Side-chain swaps in a nanobody against a streptococcal DUF1934 protein

A phenylalanine on one strand of the target, a DUF1934 domain-containing protein from Streptococcus, lies where the starting nanobody's CDR2 and CDR3 loops meet. All structures and outcomes here are computed predictions of the interface, not measurements.

Target sequence: MKLQLTNHIRFGDETEIIQEIHDCEWREKGGYQYLIYQNTDKEKVVIKYNETELTMSRFSNPQSIMKFFAGKKVLIALPTPMGVQQFLTDTSHYHLDCSCQKLDLHYHLLQAQTEMLFASYHLELSWD

Starting nanobody: EVQLAESGGGLVEPGGSLRLSCAASGRSLSIFSTGWGRQAPGKQRELVATIDRTGILEYVDSVKGRFTISRDNAKNTVYLQMNSLKPEDTAVYYCNAYQILIDGLVYQSWGQGTQVTVSS

Predicted starting complex, target first:
């Protein structure tokens, strides 16, 4: 099974498109679905999702966890090269299409202290 | 991919100043958070100074008040002004650029480094 992640990142007039393709496993447990893959650094990544929320856990040292809830702001803390930084994920669009095996996620990443816009993201997940 | 090239290192006496430059190519620095790290012989690389995409600055305590990070997006360059240099500042200084993605993965690029030596 292949997982494709396509992310359009925007800040002002600048846009970047990042695309990744990985071998993945699909699981279902406890009302959630899971996509499990290894990134290019051979770290395990687990995407846990349902109709309204998504959590992406990268099993790095330290672990990185991104959380999203449809229509809500979520506080997250991310390890970066420059230390642990706090952000809010502000999810404006969340659409799961189980029949097509696609998930569309639109969010802003906000600085937690100021709520200033760090970047805007349009992410598409597709697996087959 | 962003390529980073540091310059401006050298030999300087204690109390002196240097200005490091990090020129980026391949990608615009405006889409990255950037910073400087350093590595002394036989030691692990440590953070020195950062400037995030929104312009928020952070410094490690040992350089506060002596070092200033800045970024010129039009020149695609990040700078480190180092004043009141001490022998313990002797290290190879590396420029860094990173992004935050869905898996929390921080895309990192490091430059090749520039040597700073502080001795009399």
């Amino acid at each position: 099974m292949k997982l494709q992640l396509t992310n359009h990142i925007r800040f002002g007039d600048e846009t970047e498109i990042i695309q990744e393709i990985h071998d993945c496993e699909w699981r279902e447990k406890g009302g959630y679905q899971y996509l499990i893959y290894q990134n290019t650094d051979k770290e395990k990544v687990v995407i846990k999702y349902n109709e309204t929320e998504l959590t992406m856990s990268r099993f790095s040292n330290p672990q990185s966890i991104m959380k999203f809830f449809a229509g809500k702001k979520v506080l997250i803390a991310l390890p970066t090269p420059m230390g642990v930084q706090q952000f809010l994920t502000d999810t404006s669009h969340y659409h799961l299409d189980c029949s097509c095996q696609k998930l569309d996620l639109h969010y802003h990443l906000l600085q937690a202290q100021t709520e200033m816009l760090f970047a805007s993201y349009h992410l598409e997940l597709s697996w087959d | 991919e962003v390529q980073l090239a540091e310059s401006g290192g050298g030999l300087v006496e204690p109390g002196g100043s240097l200005r490091l430059s990090c020129a980026a190519s391949g990608r615009s620095l405006s889409i990255f958070s950037t910073g400087w790290g350093r590595q002394a012989p036989g030691k692990q690389r440590e953070l020195v100074a950062t400037i995030d995409r929104t312009g928020i600055l952070e410094y490690v305590d040992s350089v506060k008040g002596r070092f200033t990070i800045s970024r010129d997006n039009a020149k695609n360059t990040v700078y480190l002004q180092m004043n009141s240099l001490k022998p313990e500042d002797t290290a190879v200084y590396y420029c860094n650029a990173y992004q935050i993605l869905i898996d929390g993965l921080v895309y990192q690029s490091w430059g090749q480094g520039t040597q700073v030596t502080v001795s009399s």

Numbering is sequential along each chain, not an antibody scheme. Target residues take three-letter names, so that phenylalanine is Phe118, while binder residues are spelled out.

The first design swaps isoleucine 56 to serine in CDR2 and glutamine 99 to arginine in CDR3, and scores about level with the start. Arginine turns a hydrogen bond with Glu16 into a salt bridge, but the small serine hardly reaches Gln111, and aspartate 52 loses its hydrogen bond there. Gain and loss may cancel. Neither swap is kept.

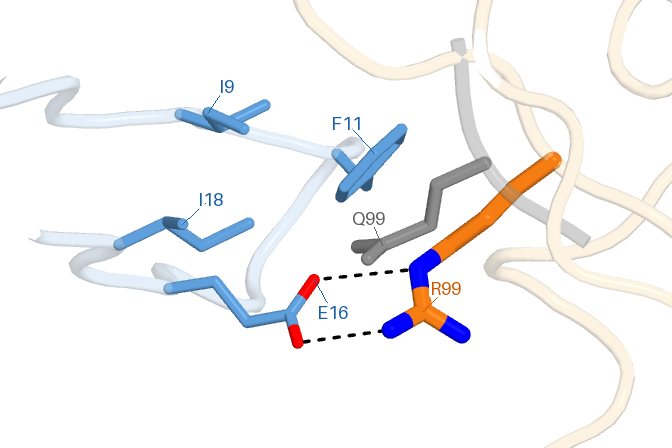
Glutamine 99 to arginine near Glu16, with the old side chain gray, the new one orange and target residues blue. Here and below, any dashes link polar atoms that lie close in one sampled model; the discussion ignores those that don't recur across predictions.

Swapping glutamate 58 to threonine in CDR2, with tyrosine 98 to tryptophan and leucine 105 to lysine in CDR3, scores above the start. Tryptophan gives up tyrosine's Gln85 hydrogen bond and Met82 contact, but its larger ring spans from Thr80 and Pro81 to Phe118. Lysine still lies against Arg58, and its charged tip adds a hydrogen bond to Thr40 and a salt bridge to Asp41. Position 58 makes no consistent contact either way. All three swaps carry forward.

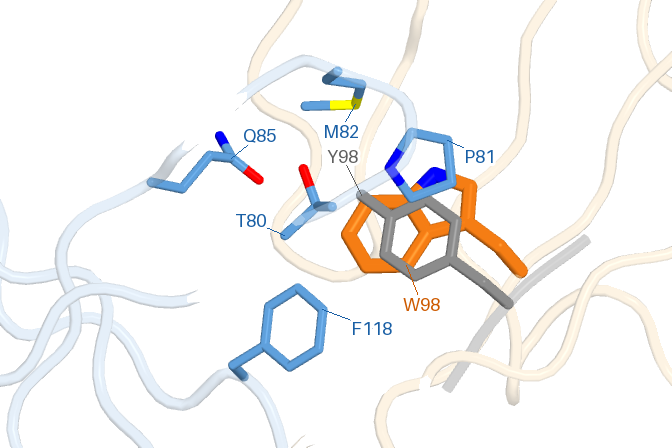
Tyrosine 98 to tryptophan among Thr80, Pro81, Met82, Gln85 and Phe118.

Threonine 54 to asparagine in CDR2, with aspartate 103 to alanine and glutamine 108 to glutamate in CDR3, scores on a par with the best design so far. Asparagine trades contact with Phe118 for a hydrogen bond to the Leu117 backbone. Alanine forfeits a salt bridge to Arg58 but keeps the backbone hydrogen bond, and glutamate moves against Pro81. The set is not adopted.

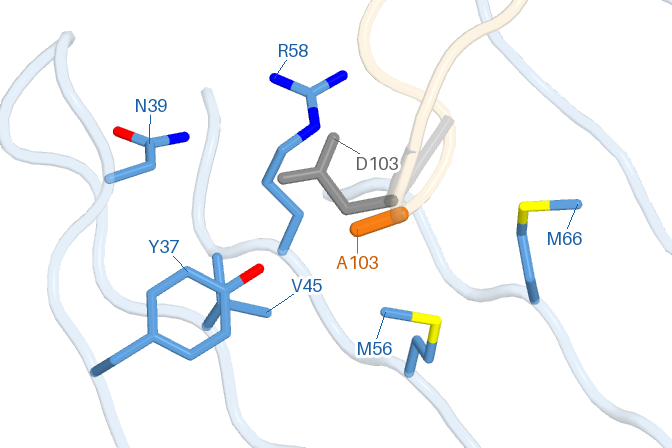
Aspartate 103 to alanine beside Met56 and Arg58.

A design with serine 33 to threonine in CDR1, glutamine 99 to glutamate and lysine 105 to alanine scores below the best so far. Threonine, like serine, only grazes Phe118. Glutamate puts a negative charge beside Glu16, and alanine cannot reach Thr40 or Asp41, so both repulsion and lost polar bonds may contribute.

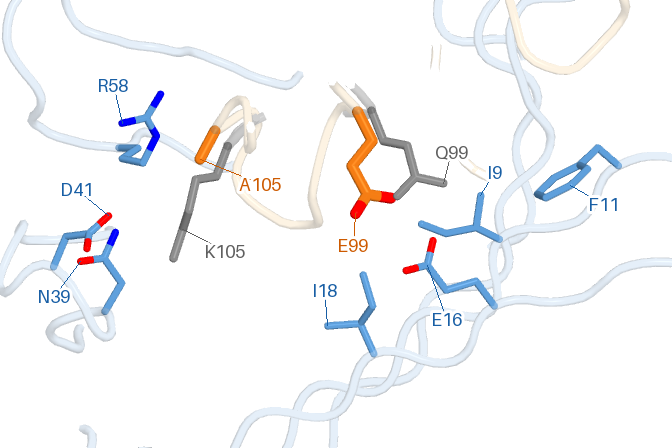
Lysine 105 to alanine and glutamine 99 to glutamate, with Asp41, Arg58 and Glu16.

Serine 33 to arginine, paired with threonine 50 to aspartate in CDR2, also scores below it. Arginine reaches Phe118, but arginine 53 loses both its contact and its backbone hydrogen bond there, suggesting competition for space. Aspartate largely lets go of Met82, whose nonpolar side chain offers little to a charge.

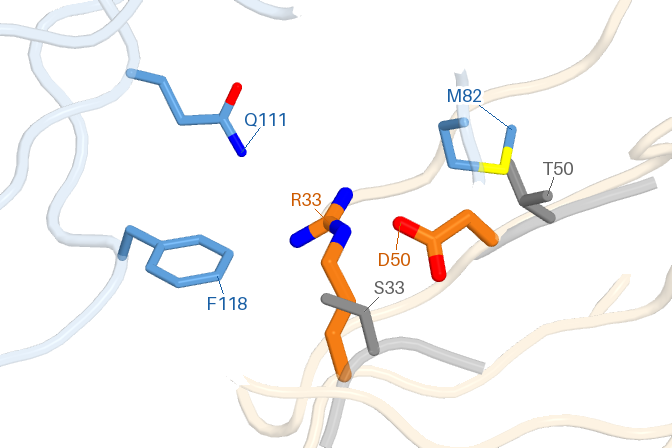
Serine 33 to arginine and threonine 50 to aspartate near Phe118 and Met82.

With isoleucine 100 to aspartate, glycine 104 to methionine and lysine 105 to asparagine, all in CDR3, the design scores far below the best so far. Isoleucine sits among Leu78, Phe87, Leu109 and Phe118; aspartate abandons this hydrophobic cluster and keeps only the backbone hydrogen bond to Tyr121. Methionine touches Glu20 but lacks glycine's backbone bond to Arg58, and asparagine finds no lasting partner. Losing the cluster is plausibly costly, though no swap is tested alone.

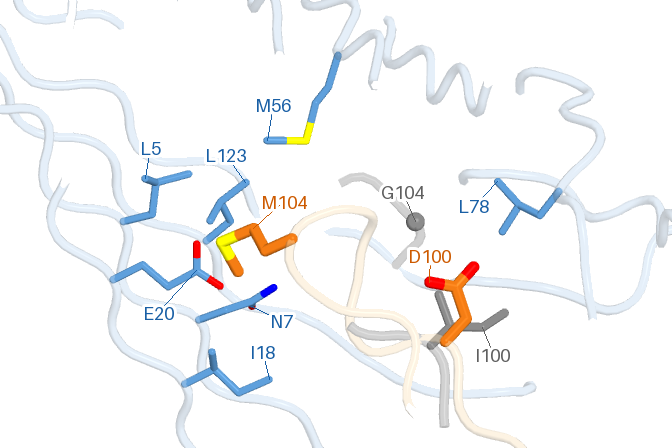
Isoleucine 100 to aspartate and glycine 104 to methionine, with Leu78, Leu123, Met56 and Glu20.

Arginine 27 to proline and serine 30 to glutamate in CDR1, with aspartate 52 to lysine in CDR2, give a design that scores far below the best so far. The prediction cannot place this binder reliably, so explanations are tentative. Proline cannot form arginine's salt bridge to Glu16, glutamate could repel Glu14, and lysine reverses the charge near Gln111 and Phe118.

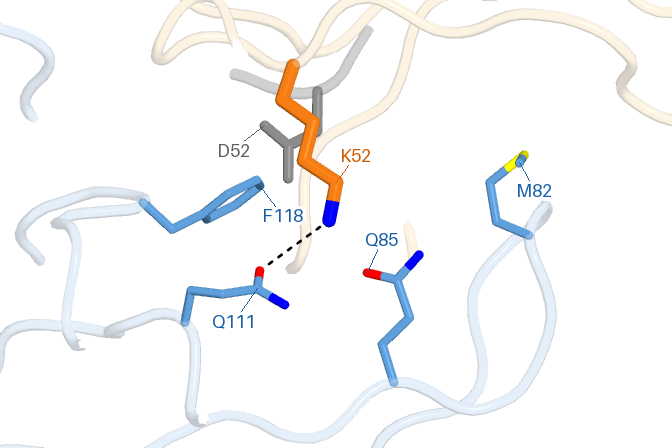
Aspartate 52 to lysine near Gln111 and Phe118.

Swapping threonine 50 to arginine and, in CDR3, leucine 101 to isoleucine likewise scores far below it. Arginine still touches Met82, and isoleucine meets Ile9 and Ile18 where leucine only brushed Ile18. Contacts with Pro81, Gln111 and Phe118 lapse elsewhere while others form. The bulky arginine may disturb its neighbors, but the contacts do not explain so large a drop.

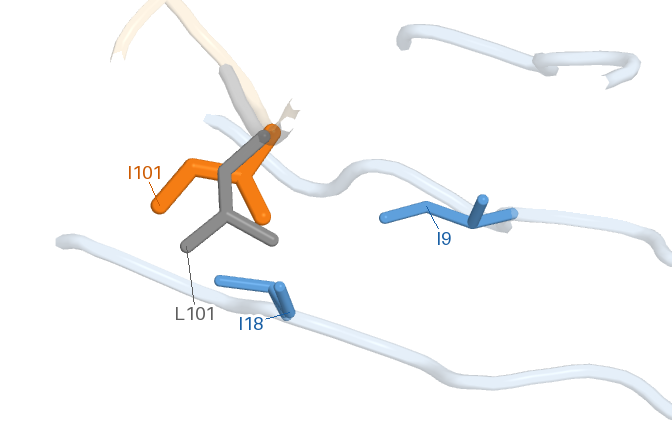
Leucine 101 to isoleucine beside Ile9 and Ile18.

The design carrying threonine 50 to valine, arginine 53 to glutamate in CDR2 and lysine 105 to tyrosine scores below the best so far. Valine shifts from Met82 to Met116. Glutamate touches Ile9, leaving the rings of Phe11 and Phe118, which probably suit arginine's long, flat-ended side chain better than a carboxylate. Tyrosine stays against Arg58 without bonding to Thr40 or Asp41.

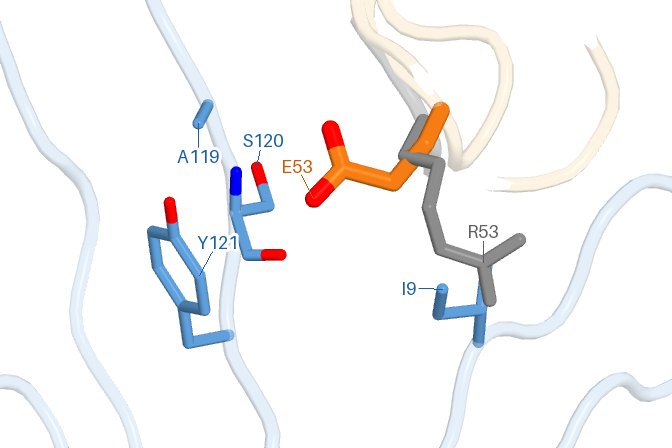
Arginine 53 to glutamate near Ile9 and Tyr121, with the old binder overlaid on the new pose.

Threonine 54 to asparagine with aspartate 103 to alanine scores above the best so far, and both swaps are kept. Asparagine again bonds to the Leu117 backbone and now touches Phe11 as well as Met116. Alanine holds Met56 and Arg58 without the salt bridge, which appears dispensable beside this partly nonpolar surface. The third design differs only by glutamate 108, so that swap seems to have offset the pair's benefit.

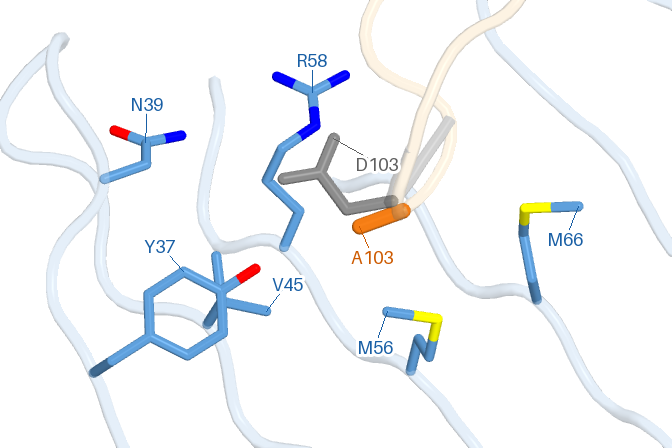
Aspartate 103 to alanine with Tyr37, Val45, Met56, Arg58 and Met66.

Glycine 104 to glutamate, lysine 105 to asparagine and valine 106 to leucine, adjacent in CDR3, together score far below the new best. Glutamate keeps the backbone bond to Arg58 but brings a like charge close to Glu20. Asparagine leaves Asp41 and Arg58 for Ser64, and alanine 103 loses its backbone bond. Leucine touches Pro81 as valine does, so the trouble more likely lies at 104 and 105.

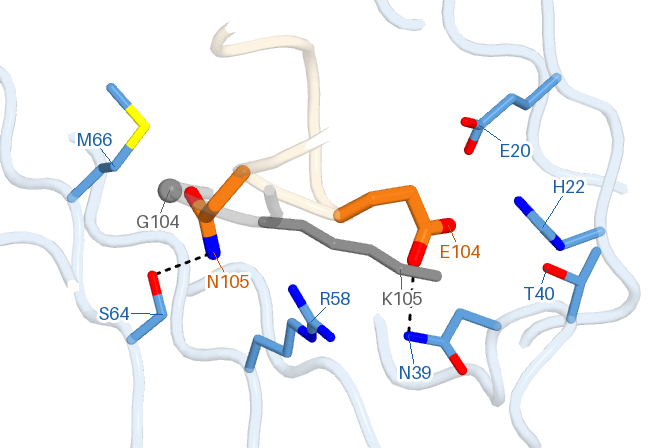
Glycine 104 to glutamate and lysine 105 to asparagine near Glu20, Arg58 and Ser64, with the old binder overlaid on the new pose.

A design with tryptophan 98 to phenylalanine and isoleucine 102 to lysine, both in CDR3, also scores far below it. The smaller ring keeps Thr80, Pro81 and Met82 but falls short of Phe118. Lysine forms a salt bridge with Glu20 while losing Asn7 and Leu123, and that bridge may not repay placing a charge on a largely hydrophobic patch.

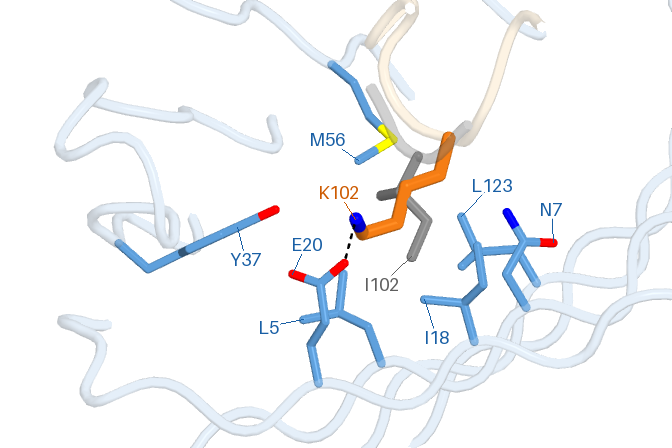
Isoleucine 102 to lysine among Leu5, Asn7, Glu20 and Leu123.

When serine 33 goes to phenylalanine, threonine 50 to glycine and lysine 105 to arginine, the design scores below the best so far. Arginine preserves the Asp41 salt bridge and bonds to Thr40, making it a less likely cause. Glycine all but loses Met82, and phenylalanine reaches Phe118 as arginine 53 loses it, again suggesting crowding.

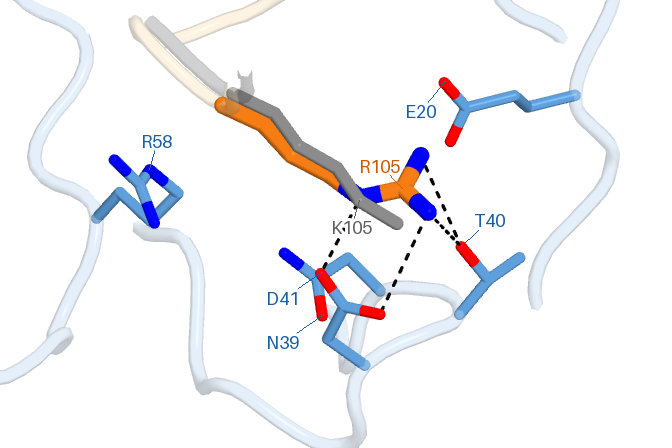
Lysine 105 to arginine with Thr40, Asp41 and Arg58.

Isoleucine 31 to leucine in CDR1, isoleucine 56 to serine and valine 106 to isoleucine score above the best so far, and all carry forward. Leucine, branching farther from the backbone, extends from Glu14 and Glu16 onto Arg10, Phe11 and Thr15. Serine loosens the contact with Met116, and isoleucine stays on Pro81. Leucine's wider footprint is the likeliest source of the gain, though it is not isolated.

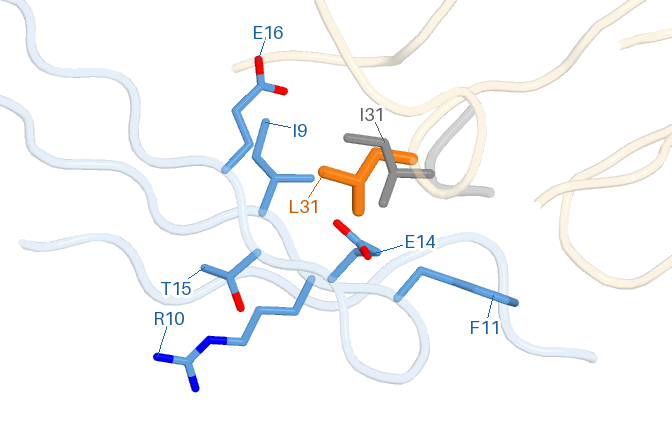
Isoleucine 31 to leucine against Arg10, Phe11, Glu14, Thr15 and Glu16.

Swapping aspartate 52 to leucine and arginine 53 to proline in CDR2 scores above that design, and both are kept. Leucine replaces a hydrogen bond to Gln111 with side-chain contact and stays against Phe118. Proline gives up the hydrogen bond to the Phe118 backbone but still meets Phe11 and Phe118. Nonpolar side chains probably suit these rings, and proline may also stiffen the loop.

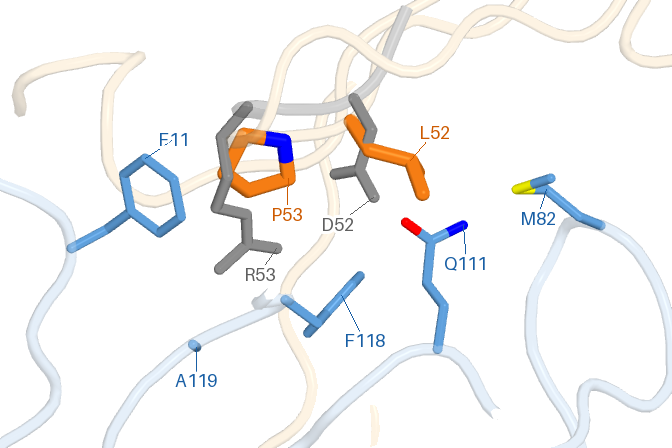
Arginine 53 to proline and aspartate 52 to leucine beside Phe11, Gln111 and Phe118.

This design is the best overall, scoring far above the start with a confidently predicted interface: EVQLAESGGGLVEPGGSLRLSCAASGRSLSLFSTGWGRQAPGKQRELVATILPNGSLTYVDSVKGRFTISRDNAKNTVYLQMNSLKPEDTAVYYCNAWQILIAGKIYQSWGQGTQVTVSS

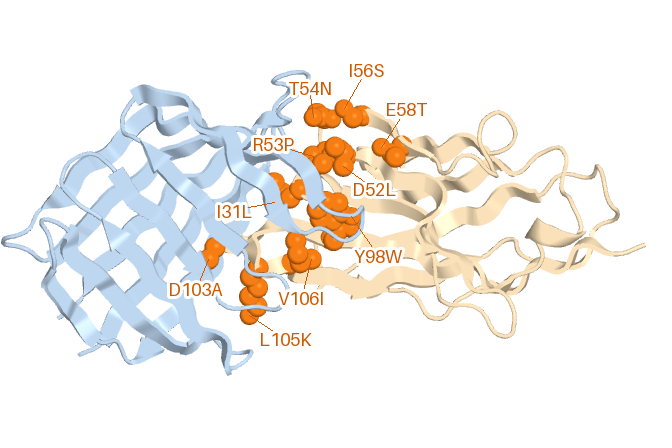
The final complex, with the target pale blue, the binder pale orange and side chains that differ from the start as orange spheres.

The predictions favor a hydrophobic center, although most evidence comes from combined swaps. Isoleucine 100 fills the cluster around Leu78 and Phe87, isoleucine 102 covers Leu5, Met56 and Leu123, and tryptophan 98 spans from Pro81 to Phe118. Leucine 52 and proline 53 add nonpolar cover around Phe118, while leucine 31 lies along the Arg10 to Glu16 stretch. Around this center they favor arginine 27 facing Glu16, asparagine 54 at the Leu117 backbone, lysine 105 reaching Asp41, and small residues at 103 and 104, whose backbones bond to Arg58.

Designs are predicted to fare worse with charges at 100 or 102, acidic side chains facing Glu16 or Glu20, bulk at 33, or no positive charge at 105. Every design that replaces threonine 50, beside Met82, also scores lower, so the predictions favor keeping it.